Changing a minibinder against a bacterial DNA methyltransferase

A tyrosine on a helix of the target met the starting binder in two ways, through side-chain packing and through a backbone hydrogen bond. The target was the site-specific DNA-methyltransferase (adenine-specific) of Enterococcus faecium, and the design was a 75-residue minibinder. All structures and binding outcomes here were computed, and none was measured.

Target sequence: MGAELNQKLFSAADNLRSKMDASEYKNYLLGLIFYKYLSDRLLEQVVLLADESLEEYDTVSKQTMLYRELLSDEESKEDLIATIVDILGYAISPEYLFNVLADQAKQATFQLNDLNKAFLASHIYGKILSVKFE

Starting binder: SMSFEEMKEFFKGKKGGELRVENVEESDDELKFTLVFEDPDGNEESVDVDVSDPASIFEAAERLYELLDEILENR

Backbone model:
Amino acid sequence: MGAELNQKLFSAADNLRSKMDASEYKNYLLGLIFYKYLSDRLLEQVVLLADESLEEYDTVSKQTMLYRELLSDEESKEDLIATIVDILGYAISPEYLFNVLADQAKQATFQLNDLNKAFLASHIYGKILSVKFE
Amino acid sequence: SMSFEEMKEFFKGKKGGELRVENVEESDDELKFTLVFEDPDGNEESVDVDVSDPASIFEAAERLYELLDEILENR
């Protein structure tokens, strides 16, 4: 009973995903491109807010490590996030950064639902949808 | 650096770039296609997407982003 029901649920979900056409996936890819832009811009801002050099922190990996380090300070992390939101209008938690998600996809630990979670957590969903509405 | 509004305007075709879908291969359990990006000078770049492989989706997004960034930086 449980295994048979789970099989039916997985089959229904697979049918829904397999029924998206290439044009619908093109829209998700456009969203990913905008998400990469926003993610990389946030990391750039983190480096600048830390009074560090973008020449020294010249990869998203280094910038991500700095971001995680700054957020590990419980006394200042809330102020850091608030400052990022004041400057950019959004924030992205380290676990949802584009480079982190891309790395998870290469390691087969990523699910497409994780992208929807990242969009909702970052408060940028409206920006991505506005590109779609043409 | 490029603003969000510039990216939106570019992909809507108002800045002369265009993104289209080609070579669709679809069956019950498979969706593969090619995204073709055409810059304002008519040069084309393409990336292959396999929906069953999440890495190919992120790779396509990364390559298209790099192409856009190069075009805007070379102005």
């Amino acid at each position: 009973m449980g295994a048979e029901l789970n099989q039916k649920l997985f089959s229904a979900a697979d049918n829904l995903r397999s029924k998206m056409d290439a044009s619908e996936y093109k829209n998700y890819l456009l969203g990913l491109i905008f998400y990469k832009y926003l993610s990389d811009r946030l990391l750039e801002q983190v480096v600048l807010l830390a009074d560090e050099s973008l020449e020294e922190y010249d990869t998203v990996s280094k910038q991500t490590m700095l971001y995680r380090e700054l957020l590990s300070d419980e006394e200042s992390k809330e102020d850091l996030i608030a400052t990022i939101v004041d400057i950019l209008g959004y924030a992205i938690s380290p676990e949802y950064l584009f480079n982190v998600l891309a790395d998870q996809a290469k390691q087969a630990t990523f699910q497409l639902n994780d992208l929807n979670k990242a969009f909702l957590a970052s408060h940028i969903y409206g920006k991505i949808l506005s590109v779609k509405f043409e | 650096s490029m603003s969000f509004e510039e990216m939106k305007e570019f992909f809507k075709g108002k800045k002369g770039g265009e993104l289209r879908v080609e070579n669709v291969e679809e069956s019950d359990d498979e969706l593969k296609f090619t995204l073709v990006f055409e810059d304002p000078d008519g040069n084309e770049e393409s990336v292959d997407v396999d929906v069953s492989d999440p890495a190919s989706i992120f790779e396509a997004a990364e390559r298209l982003y790099e192409l856009l960034d190069e075009i805007l930086e070379n102005r």

The binder's first helix lay against that tyrosine, Y37, and target L30, I33 and F34. Its strands covered target A22, Y25 and K26, and its second helix reached from target L29 to the patch around F98. Each round changed the reference, meaning the best design so far, and was compared with it.

Round 1 tried S3D/F11E/L35Q. Binder S3 grazed target Y37, F11 in the first helix rested on target L30 and I33, and strand residue L35 met target K26 and L29. The variant came out behind in the prediction and had no reliable pose. Polar groups probably suited this greasy surface poorly.

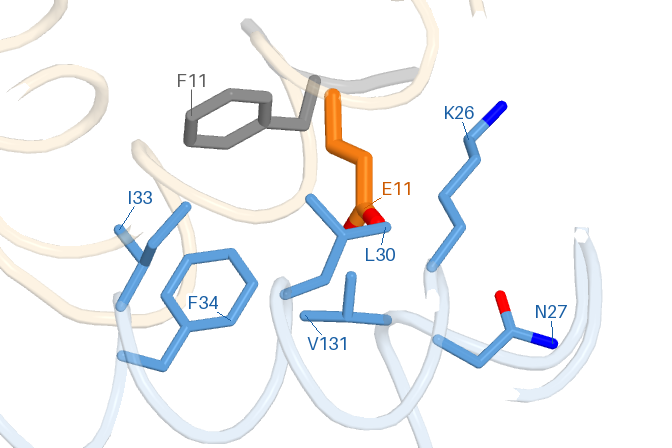
F11E overlaid on the earlier pose near target L30 and I33, with the old side chain gray, the new one orange and target residues blue. Dashes in these pictures mark polar contacts in a single prediction; the text goes by what most predictions agree on, which may be fewer bonds.

In round 2, R20I/E26S/F58E altered two strand residues without steady contacts and second-helix F58, which nestled among target F98, L101, A102, A105 and F110. The set was predicted to destabilize the complex. No trustworthy pose emerged, but burying a carboxylate in place of a ring is a plausible cost.

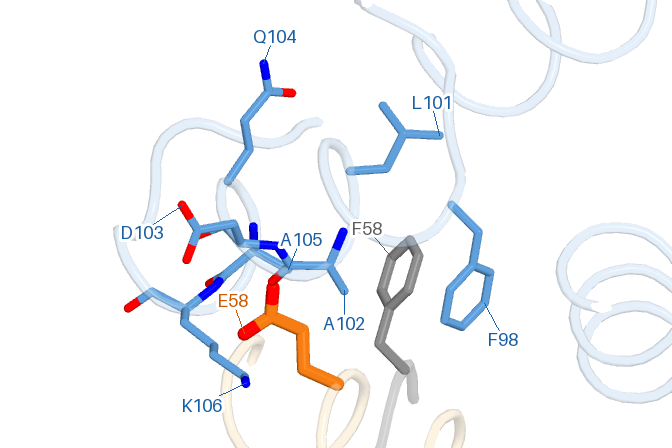
F58E overlaid on the earlier pose near target F98, L101 and A105.

Round 3 combined F4Y/F33I/Y65L. Binder F4 had touched target F34, F33 had covered target A22 and Y25, and Y65 had lain along target I33, K36 and Y37. This was computed to be unfavorable, with placement uncertain. The aliphatic replacements may have covered less surface than the rings.

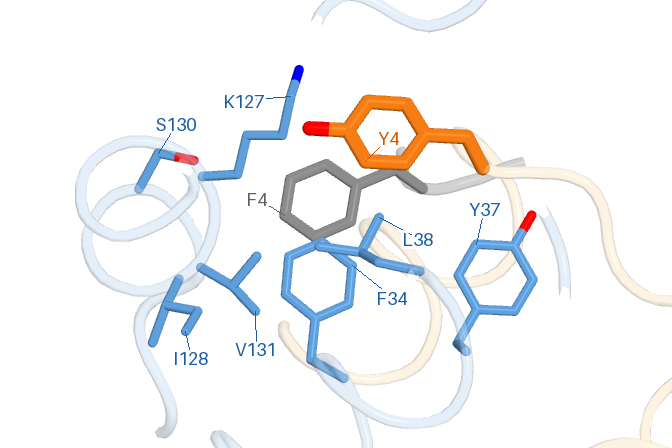
F4Y beside target F34, Y37 and L38.

S3D/F4L/A55I followed in round 4, at binder S3 near target Y37, F4 on target F34, and second-helix A55 against target A105 and K106. A weaker binder was expected. With no dependable pose, the lost ring and crowding by isoleucine were only possible causes.

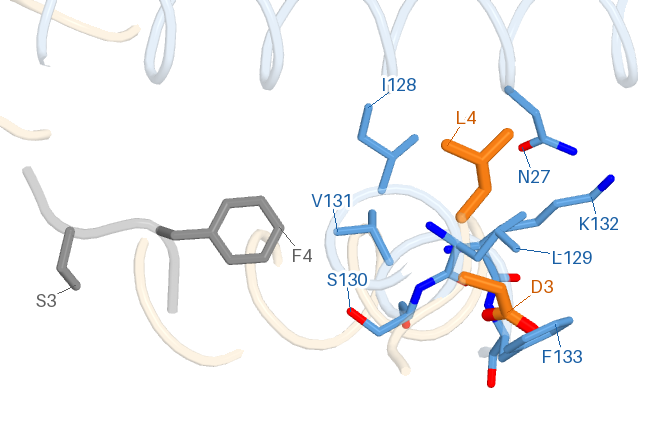
F4L and S3D overlaid on the earlier pose near target I128, S130 and V131.

Round 5 made L35V/I57E/F58Y. Binder L35 and I57 both leaned on target L29, while F58 occupied the target's F98 patch. The design came out behind in the prediction and could not be placed with confidence. A charge beside target L29 may have been costly, though the other changes could have contributed.

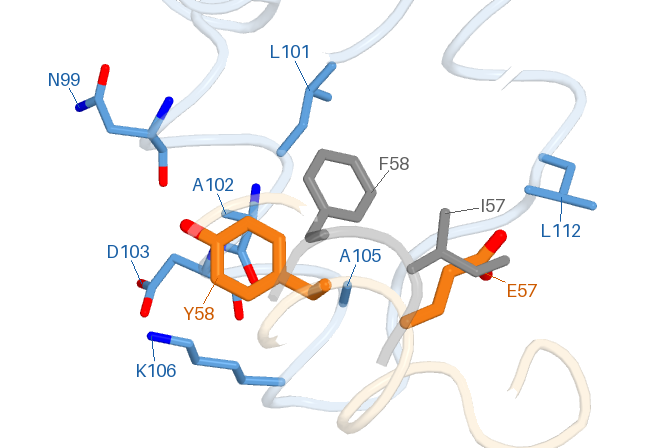
F58Y and I57E overlaid on the earlier pose near target L101, A102 and A105.

Round 6, K12F/F58Y, paired the same ring change with replacement of a first-helix lysine that skimmed target E134. The pair was computed to be unfavorable, and its pose was unresolved. Tyrosine's hydroxyl may have lacked a partner in the nonpolar patch, but K12F could also have been responsible.

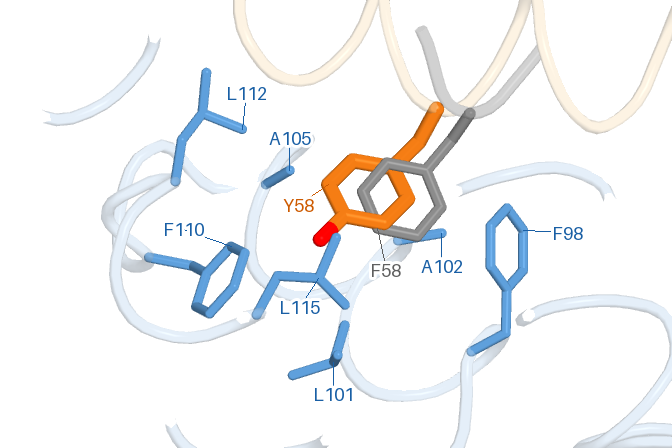
F58Y among target F98, L101, A105 and F110.

In round 7, E6L/F58Y/Y65L changed binder E6, which had no steady partner, and the second-helix rings facing target F98 and Y37. These changes were predicted to destabilize the complex. No firm pose resulted; altering both rings perhaps loosened that helix's hold.

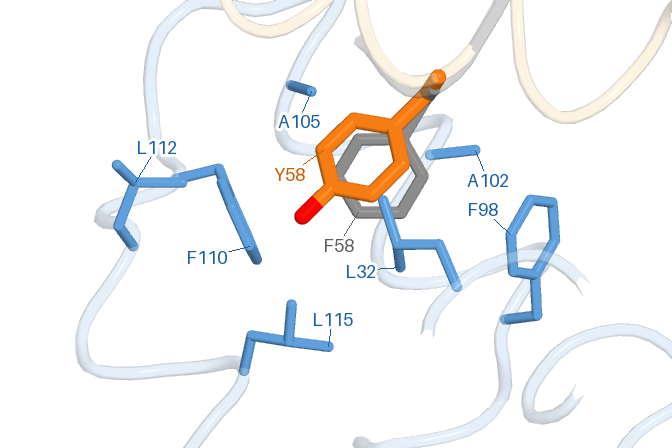
F58Y overlaid on the earlier pose near target L32, F98 and L115.

Round 8 tested F4Y/V21I/Y65I. Binder F4 and Y65 had flanked the target's I33 to Y37 stretch, and strand residue V21 had touched target A22 and K26. The variant was expected to be a weaker binder, with no reliable placement. Since the replacements stayed largely hydrophobic, shape probably mattered too.

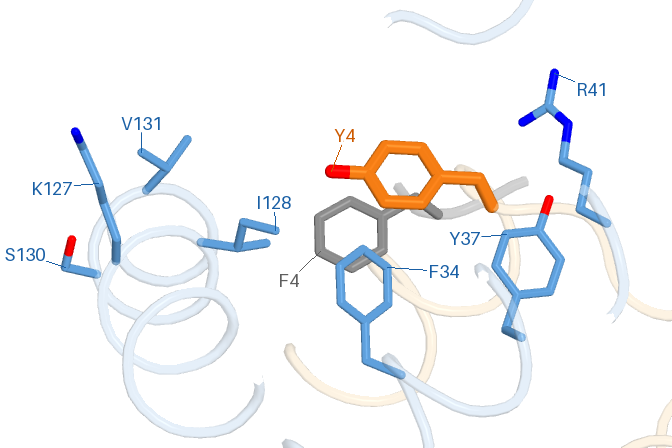
F4Y near target F34, Y37 and R41.

V49S/A60I, in round 9, centered on target L29, which strand residue V49 brushed and second-helix A60 pressed against. It came out behind in the prediction. The pose was uncertain, but isoleucine may have been too large, or serine too polar.

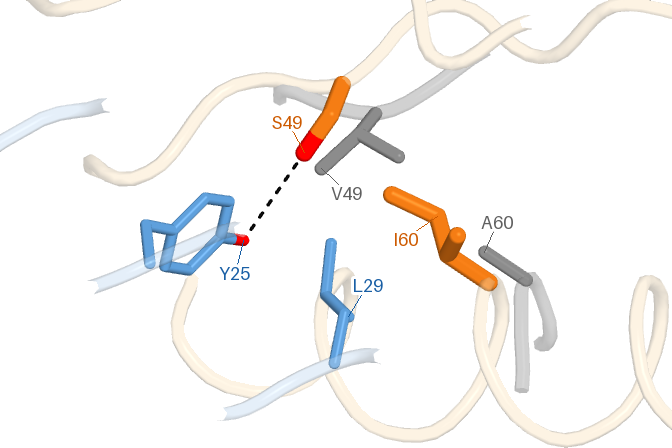
A60I and V49S beside target Y25 and L29.

Round 10 introduced F4W/K12R/A61L. Binder F4 sat on target F34, K12 near target E134, and A61 against target L32 and F98. The combination was computed to be unfavorable and gave no convincing pose. Tryptophan or leucine might have overfilled a snug space.

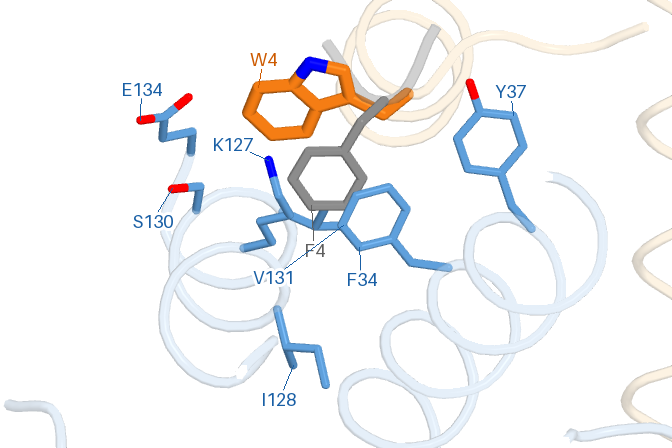
F4W near target F34, Y37 and V131.

Round 11 made K8E/S46E/E66D. First-helix K8 had rested on target V131, whereas binder S46 and E66 had no lasting contacts. The variant came out ahead in the prediction and became the reference. None of the new residues touched the target steadily, but binder E62 gained a salt bridge with target K106. The added negative charge may have helped indirectly, though no single change could be credited.

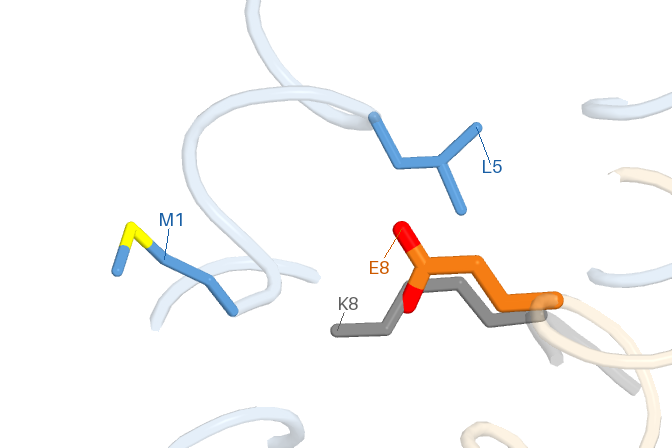
K8E near target M1 and L5, with the old binder overlaid on the new pose.

In round 12, F37L/V51T changed a strand residue with no steady target contact and a loop residue lying on target Y25. The pair was predicted to stabilize the complex greatly and was carried into the reference. Binder L37 still had no steady partner, and T51 stayed on target Y25. Elsewhere, binder F4 gained packing against target M1 and L38, while E8 approached the like-charged target E4. The binder may have settled differently, but contacts at the changed positions did not explain the gain.

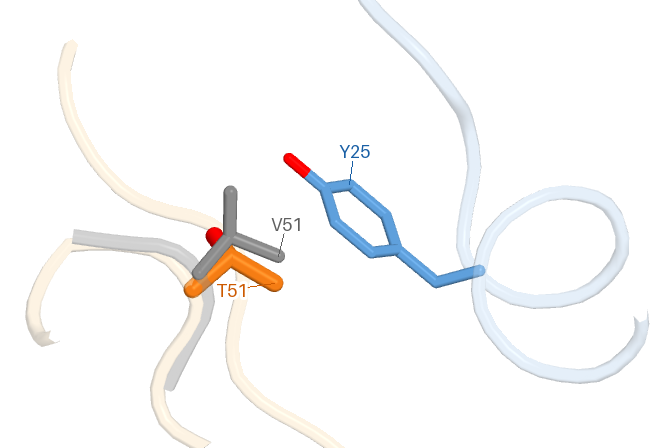
V51T against target Y25.

Round 13 tried M7W/E8D/I57L. Binder M7 had touched target I33, F34 and Y37, E8 now lay on target M1 and F34, and I57 met target L29. A much weaker binder was expected. L57 kept its contact, but W7 lost target Y37, D8 had no steady partner, and binder Y65 lost a hydrogen bond to target R41. The bulky indole and shorter acid may have unseated the first helix.

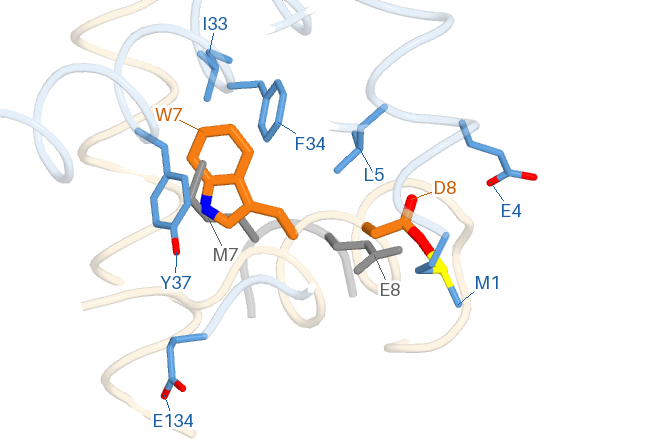
M7W and E8D near target M1, I33, F34 and Y37.

K12P/L19R/F33Y made up round 14. Binder K12 formed a salt bridge with target E4, L19 packed against target K26 and L30 with a backbone hydrogen bond to the former, and F33 covered target A22 and Y25. The set was computed to be highly unfavorable, leaving no credible pose. Proline could have distorted the helix, and target K26 could have repelled arginine.

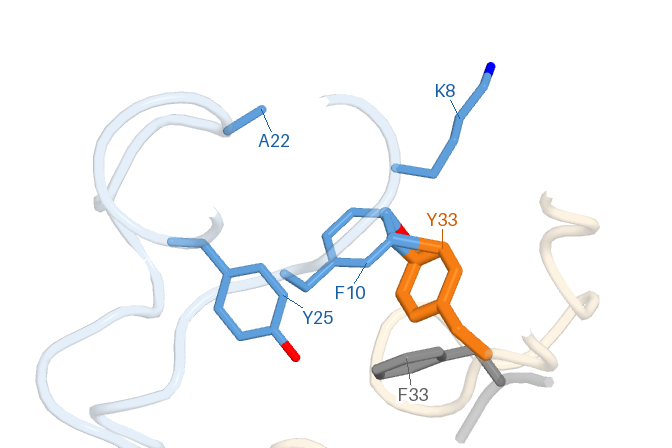
F33Y beside target A22 and Y25.

Round 15 brought V21D/A60W, where valine had met target A22 and K26 and alanine now only grazed target L29. The design came out far behind in the prediction and could not be placed reliably. A partly buried acid and an oversized ring were both plausible causes.

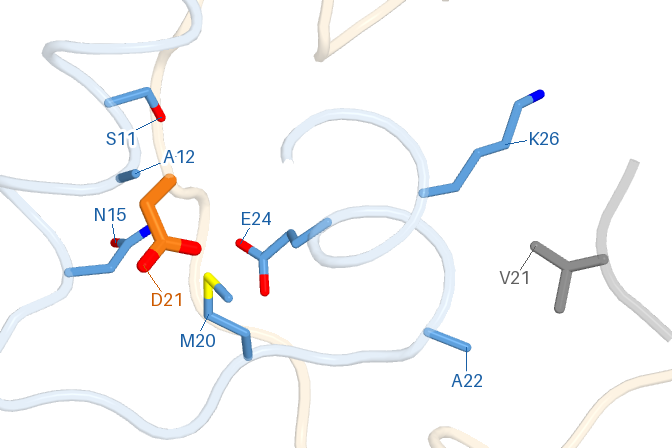
V21D overlaid on the earlier pose near target A22, E24 and K26.

In round 16, E26S/D28T removed two binder acids near target K19: E26 formed a salt bridge with it, and loop residue D28 brushed it. The variant came out about level in the prediction and was not kept. Both new residues touched the lysine only lightly, suggesting that the bridge contributed little, as is common for exposed ion pairs.

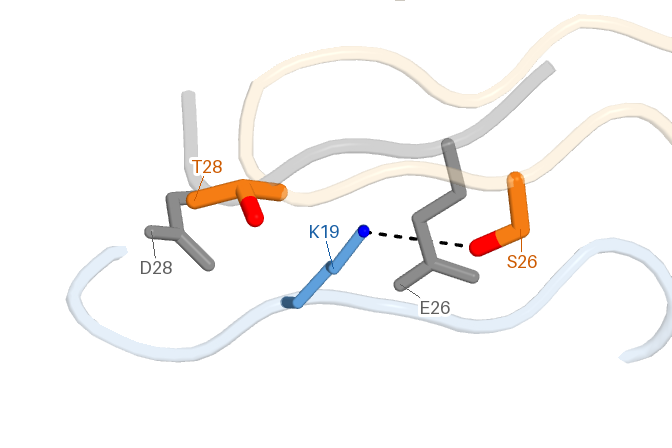
E26S and D28T beside target K19.

Round 17 combined E26I/T51I/F58Y. Binder E26 had paired with target K19, T51 had touched target Y25, and F58 had filled the target's F98 patch, reaching L32 and L115. This was predicted to destabilize the complex severely. The pose shifted: I26 only skimmed target S18, I51 stayed on target Y25, and Y58 kept its neighbors except target L115. Given round 16, the added hydroxyl or larger loop residue seemed likelier causes than the lost bridge.

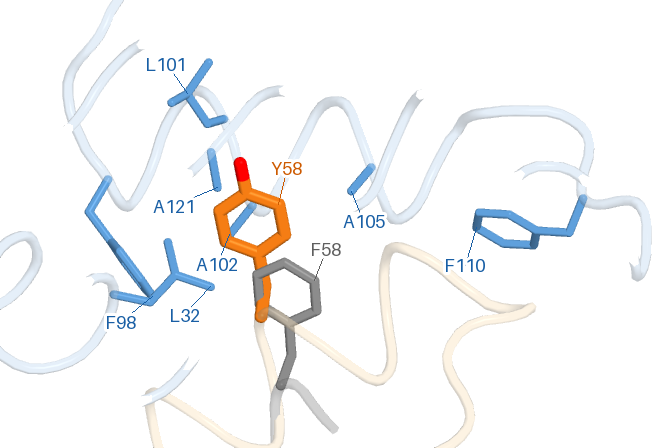
F58Y among target L32, F98, L101 and A105.

Round 18 tested V21Y/I57E, replacing binder side chains that lay on target A22 and K26 and on target L29, respectively. The result was expected to be a far weaker binder. Y21 kept only target K26, while E57 gained a salt bridge with target R17 and a hydrogen bond to target Y25. However, the pose moved, and binder F4 lost its packing on target M1 and L38 and its backbone hydrogen bond to target Y37. The new polar contacts apparently did not repay those losses.

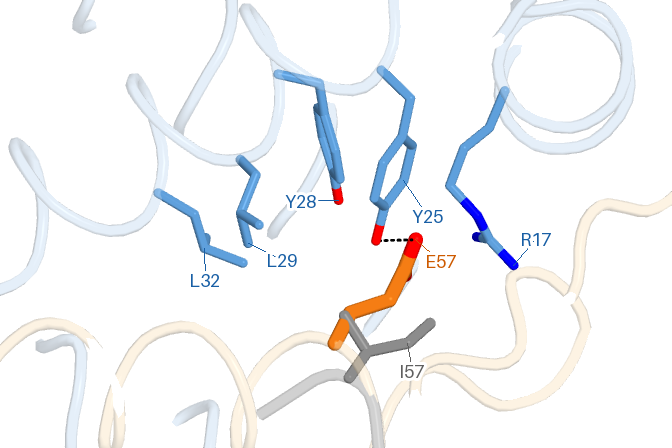
I57E near target R17, Y25, Y28 and L29.

The best design was that of round 12, carrying K8E/F37L/S46E/V51T/E66D, and it came out far ahead of the start in the prediction.

Final binder: SMSFEEMEEFFKGKKGGELRVENVEESDDELKFTLVLEDPDGNEEEVDVDTSDPASIFEAAERLYDLLDEILENR

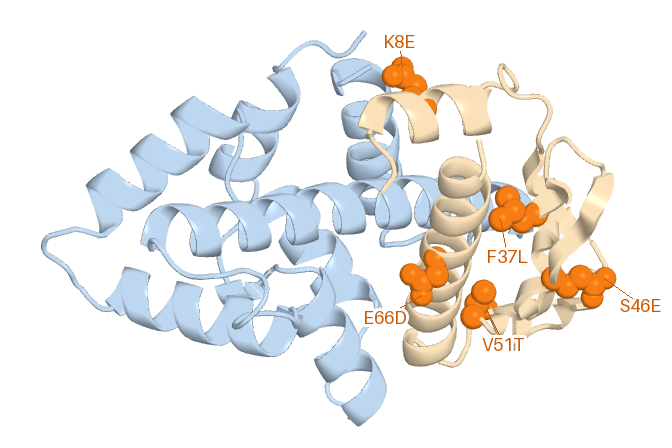
The final complex, with the target pale blue, the binder pale orange and side chains that differ from the start as orange spheres.

The predictions favored a closely fitted hydrophobic face, although no change was tested alone. On the binder, that meant phenylalanine at 58 for the target's F98 patch; F4, M7, F11 and Y65 along the target's L30 to Y37 stretch; L19, V21 and F33 around target A22 to K26; and nonpolar I57 on target L29. They also favored keeping binder positions 55, 60 and 61 small, having L37 together with T51, and a more acidic rim, with binder E62 paired to target K106. They disfavored designs that put charges into the hydrophobic face, enlarged those alanines or replaced the interface rings, even by adding a hydroxyl.